Student: The target is a transcriptional regulator with an XRE-family HTH domain, from Hyphomicrobiales.

Target sequence: MSDTKKAPNDVDRHVGTRIRMRRTMLGMSQEKLGEALGITFQQVQKYEKGTNRVSASRLQQISTTLGVTIDYFYAGAEAATAGAGGFAEGAAAPYEADILTGESLKLLRSFNKIRDARVRRKLAELAAAIAGSSDE

Starting binder: SPIPEIQRRLRMLAIIRLILELIAILVELAIREKTKGLSPEEQERAVEEGLKDVEKEQEPVDEQLDKLNDELNKAEREERRRERRRRRQ

In silico complex, binder last:
């Protein structure tokens, strides 16, 4: 057995937190996710805490079930990926400026000035989460 | 049924957890700017040290999420057992 001092489960904990976050926003219980995967909810809990590593094939099942790409689960795990947010180029174009008014346009322009892709992604996730939790 | 209320509380905690993650990213960015003249290893140690307070705030939120998920799982199992009994009549 190697006794390397690698920080065990940091990536596993991050992936687990991302699974829990997406599942919770969809209103899906750990029991229902487990049913979709053919495992117990206790196993889902271990994945979400990062105490069990999620295999690549299992992570693909989870991504399909939760309606995201595998990249979603790794977003924010590496500081180096912050500079690789090439998607911003498409979103930076003010394509429909004359239908945007007031606050929406100010938000879009400010959002496009944010250079860190992790900050942009987290802000977009927060806005979506807040919008989806409005009272009925 | 308690399920919708538990789900609403889970969503609220998830939003709080997202805010804490944003705070963590902002703290990290501030530290990296302040330490940009240092070696990568020194920067990483500064980031780890500076994030300790945010991590302390994340722990109780994660504990509450765990508790509510356990409650949701239990409530769903009880509801399924009641449905099976009704169908067997």

Tutor: All the structures and rankings here are computed, so any statement about binding is a prediction rather than a measurement.

Student: The first step combines E21Q and D66E in the binder. What happens?

Tutor: E21, on the first helix, forms a salt bridge with the target's K122, and D66, on the second, forms one with the target's K49. The variant ranks far lower, with no reliable pose, so the starting design remains our template, the best so far. Removing one charge or lengthening the other side chain could upset these pairings, but the effects cannot be separated.

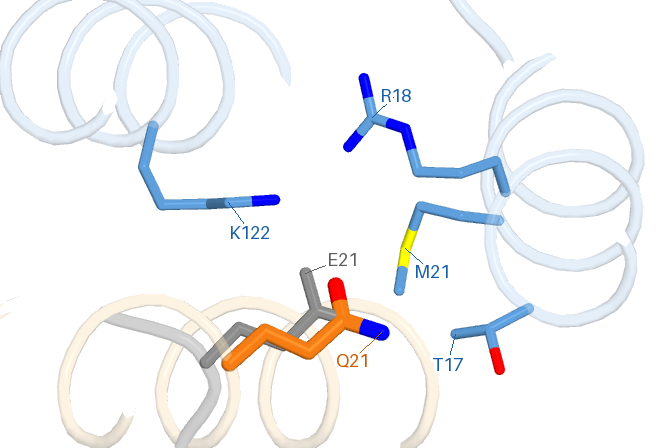
Position 21 (E21Q) is shown near target T17, R18, M21 and K122, with the old side chain gray, the new one orange and target residues blue. In every panel, a dashed line is a polar contact in that particular model; only those that persist from model to model count as bonds in the text.

Student: What about I25L?

Tutor: I25, in the first helix, rests against the target's R118 and K122. The ranking is essentially unchanged, and the template stays. Leucine keeps R118 and trades K122 for V119, so either hydrophobic shape seems to serve.

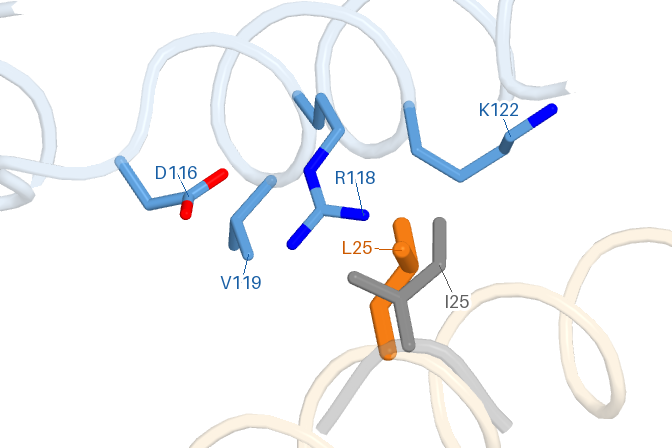
I25L is shown with target D116, R118, V119 and K122.

Student: And N69D, on the second helix?

Tutor: N69 hydrogen-bonds to the target's R23 and lies against its Q30. This variant ranks far higher and becomes the template. Aspartate keeps the Q30 contact and forms salt bridges with the target's R20 and R23. It is about the size of asparagine, so it probably adds a complementary charge without disturbing the fit. That appears to outweigh the nearby negative charge of the target's E48 and the loss of binder D62's bridge to R20.

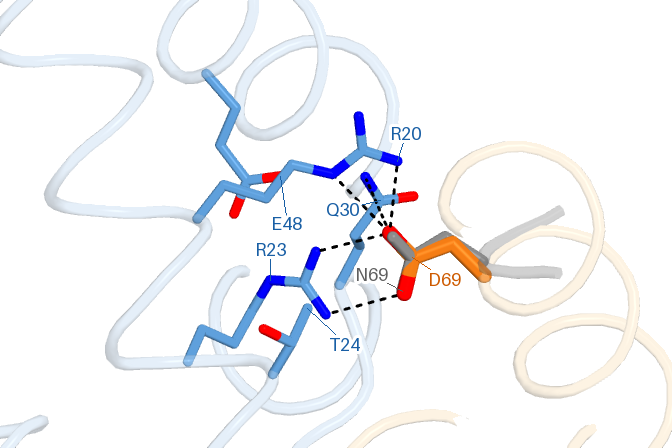
N69D is shown among target R20, R23, T24, Q30 and E48.

Student: How do L18I and L29Y fare together?

Tutor: Both are in the first helix, where L18 touches the target's M21, K122 and L126, and L29 touches its D116. The pair ranks lower and is dropped. I18 retains only M21, Y29 finds no lasting partner, and binder E21 loses its bridge to the target's K122. Poorer packing is a plausible cause, though neither replacement can be blamed individually.

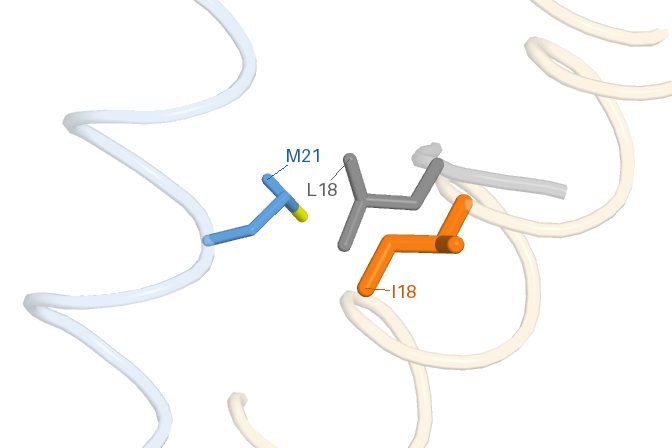
L18I is shown beside target M21.

Student: What does reversing a charge with R11E do?

Tutor: R11, in the first helix, leans on the target's M25. The design ranks about where it did, so the template keeps arginine. Glutamate only grazes the target's T24 to G27 stretch and S133. Neither side chain has a salt bridge here, which may be why the charge matters little.

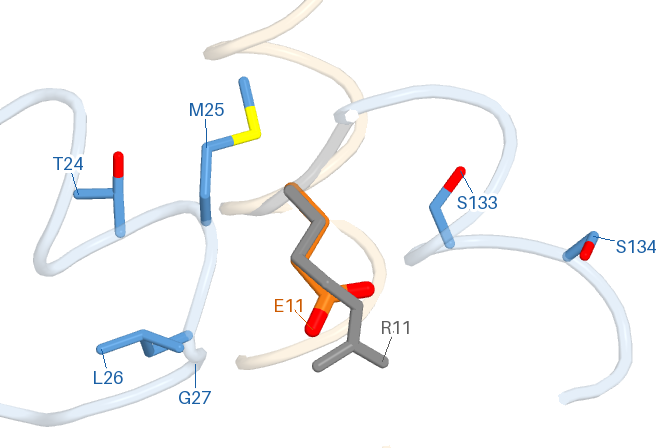
R11E is shown with target T24, M25, L26, G27, S133 and S134.

Student: And L38M?

Tutor: L38 lies in a binder loop, without persistent target contact. The ranking holds level, and the replacement is not kept. Methionine likewise stays clear of the target, presumably too distant to matter.

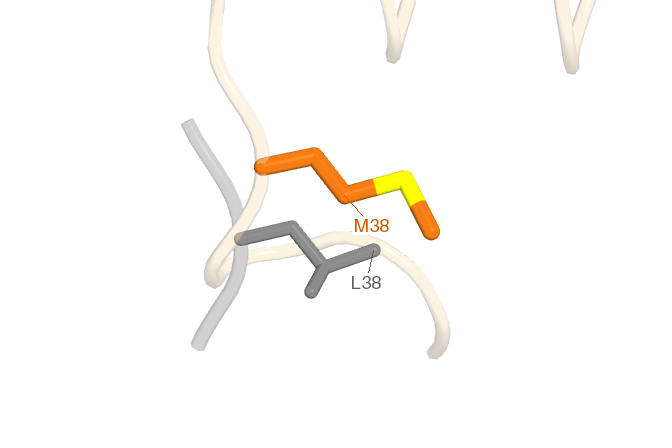
L38M is shown with no target residue close enough to draw.

Student: What if position 18 becomes aromatic, with L18F?

Tutor: The template's L18 still sits against the target's M21, K122 and L126. Phenylalanine ranks much the same, so leucine stays. The ring touches the target's M21 and M25, while binder E21 again loses its bridge to K122. That loss alone is therefore unlikely to explain the result for L18I with L29Y.

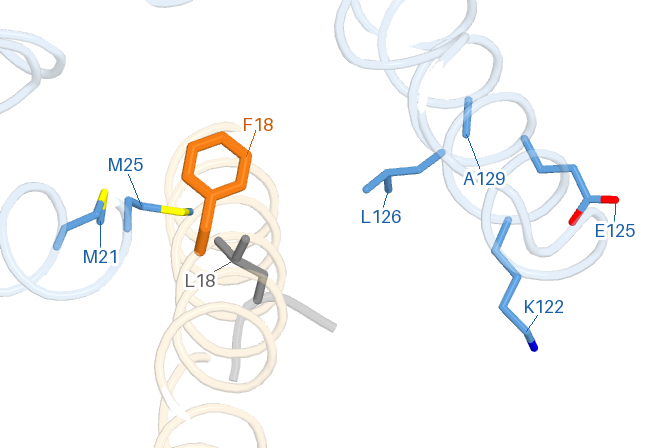
L18F is shown with target M21, M25, K122, E125, L126 and A129.

Student: Next come D69Y and N73Q, both on the second helix.

Tutor: D69 pairs with the target's R20 and R23, while N73 hydrogen-bonds to its Q30 and the backbone of its E31. This design ranks far lower, has no dependable pose and is set aside. Tyrosine replaces a compact charge with a bulky ring, and glutamine may overreach asparagine's partners. Either could contribute.

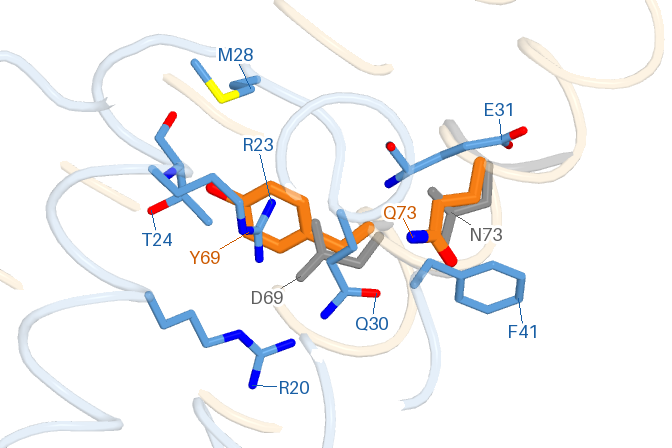
D69Y and N73Q are shown with target R20, R23, Q30, E31 and F41.

Student: What about L10N with D69R?

Tutor: L10, in the first helix, just brushes the target's T24, and D69 holds the arginine pair. The result ranks far lower, with no trustworthy pose, so the template stands. A positive charge facing the target's R20 and R23 should be repelled, making D69R the likelier cause, although it is not tested alone.

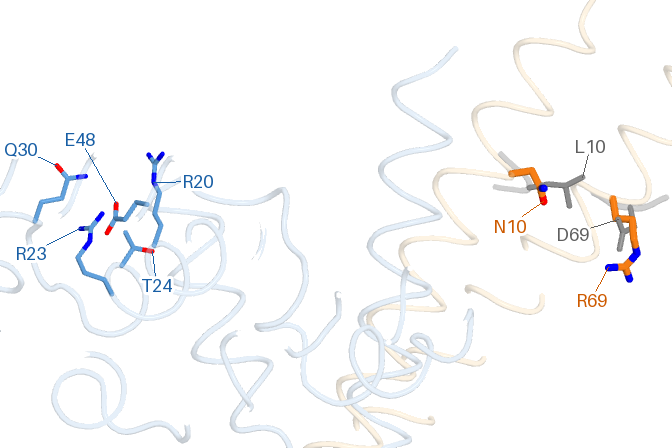
D69R, from the step with L10N, is shown with target R20, R23, T24, Q30 and E48.

Student: And L10A with Q64E?

Tutor: L10 has only that light touch on the target's T24, and Q64, in the second helix, has no regular partner. Together they rank higher, and both enter the template. A10 still skims T24 and E64 makes no stable contact, so their own contacts don't explain the gain. Elsewhere, binder E76 gains a salt bridge with the target's K32, and binder A14 moves from the target's M25 to its M21. Neither replacement can be given sole credit.

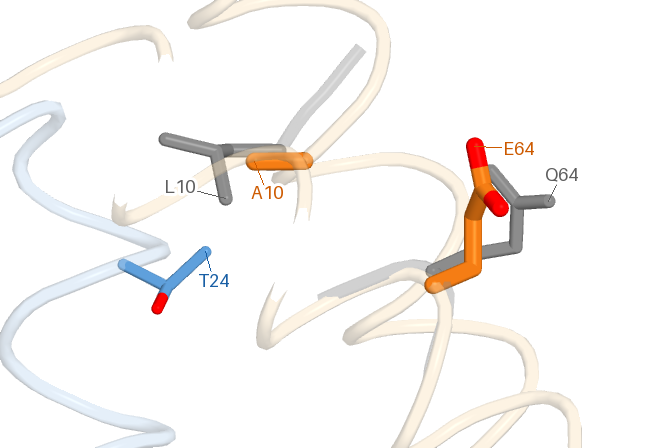
The L10A and Q64E step is shown with target T24.

Student: What happens with E21L?

Tutor: Binder E21 lies against the target's K122 and forms a salt bridge with it. Leucine ranks higher and is carried forward. The pose shifts, bringing L21 against the target's H14. Binder L13 now meets the target's A128 and A131, and binder L18 meets its I99, while binder I15 leaves A129 and I130. The new hydrophobic packing probably more than repays the lost bridge.

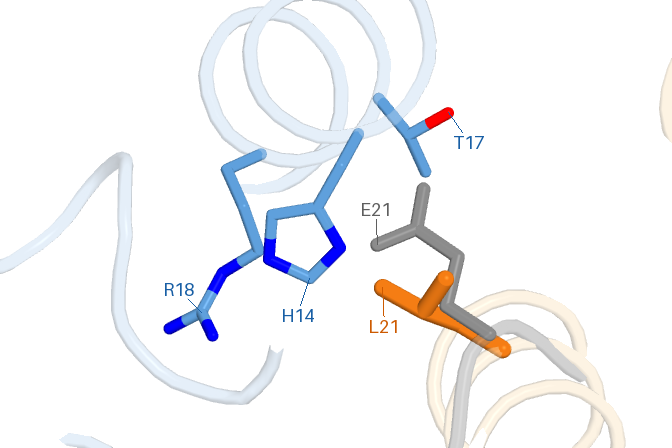
E21L is shown with target H14, T17 and R18.

Student: How about Q7K and A10L, early in the first helix?

Tutor: Q7 hydrogen-bonds to the backbone of the target's G27, and A10 lightly touches its T24. There is no real change in rank, and neither is adopted. Lysine makes the same backbone bond, and leucine is as peripheral as alanine. Both positions seem tolerant.

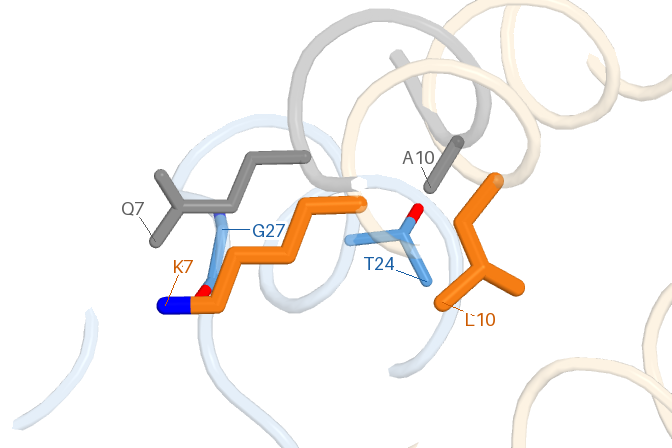
Q7K and A10L are shown with target T24 and G27.

Student: What does L65E do?

Tutor: L65, on the second helix, sits at the fringe of the target's R20, M21 and T24. Glutamate ranks lower, so the template keeps leucine. E65 does gain a salt bridge and a backbone hydrogen bond with R20, so the contacts alone don't explain the drop. Perhaps it is costly to shield this charge from water, or it competes with binder D66 and D69 for the same arginine.

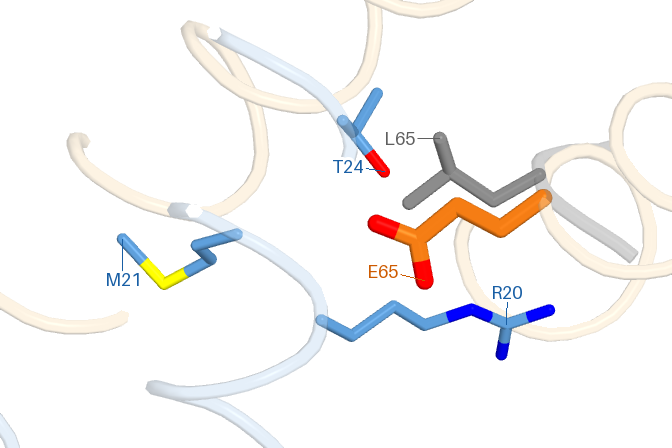
L65E is shown with target R20, M21 and T24.

Student: And K56E?

Tutor: K56, also on the second helix, scarcely reaches the target's R121. The variant ranks neither higher nor lower to any real degree, and is not kept. Glutamate might be expected to attract arginine, but it too makes only glancing contact, probably too little to count.

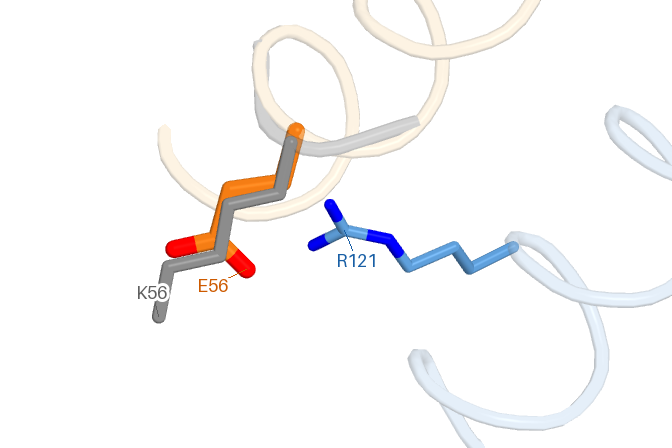
K56E is shown beside target R121.

Student: What about N73E?

Tutor: N73 hydrogen-bonds to the backbone of the target's Q30 and E31. With glutamate the design ranks far lower, leaving the template as it is. Those bonds disappear, and E73 sits against the like charge of E31. The pose shifts too, and binder L13 and L18 lose their contacts with the target's A128, A131 and I99. Asparagine's amide can donate hydrogen bonds where a carboxylate cannot, so lost bonding and repulsion probably both contribute.

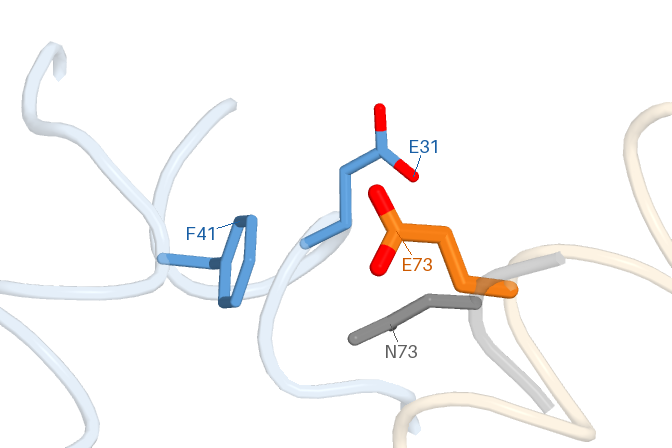
N73E is shown with target E31 and F41.

Student: And L68I with D69Y?

Tutor: L68, on the second helix, has no consistent target contact, whereas D69 bridges the target's R20 and R23 and hydrogen-bonds to its Q30. The combination ranks far lower, yields no convincing pose and is discarded. Every step that removes this aspartate shows the same collapse, which points to D69, though each includes another replacement.

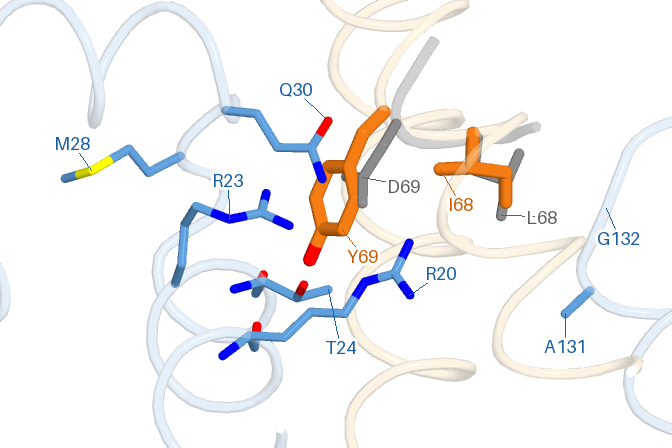
D69Y, from the step with L68I, is shown with target R20, R23, T24, M28 and Q30.

Student: Which design comes out best overall?

Tutor: The template carrying N69D, L10A, Q64E and E21L. It ranks far higher than the start, and its predicted interface is confident.

Final binder: SPIPEIQRRARMLAIIRLILLLIAILVELAIREKTKGLSPEEQERAVEEGLKDVEKEQEPVDEELDKLDDELNKAEREERRRERRRRRQ

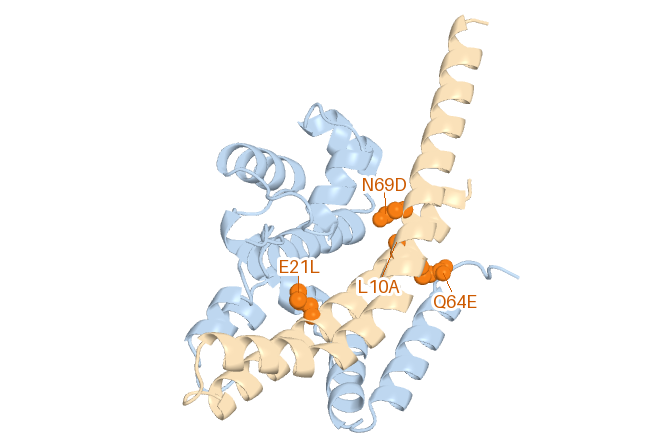
The final complex shows the target in pale blue, the binder in pale orange and the side chains that differ from the start as orange spheres.

Student: So what does this target want from a binder?

Tutor: On the binder's second helix, the predictions favor a compact acid at 69, facing the target's R20 and R23, and a neutral hydrogen-bonding asparagine at 73, against the backbone of its Q30 and E31. Around these, binder D66 pairs with the target's R20 and K49, E76 with K32, R77 with E31 and R80 with E35, though none of those positions is tested alone.

On the first helix, they favor a hydrophobic face, including leucine at 21 against the target's H14. In the final model, binder L13 covers the target's A128 and A131, L18 covers M21 and I99, and I19, L22 and I23 meet L107, L108 and F111. Binder positions 7, 10, 11, 25, 38 and 56 look more forgiving.

The predictions argue against acids at 65 and 73, and probably against bulky or positive side chains at 69. They favor charge where it fits its partners closely, and an extra salt bridge does not by itself ensure better predicted binding.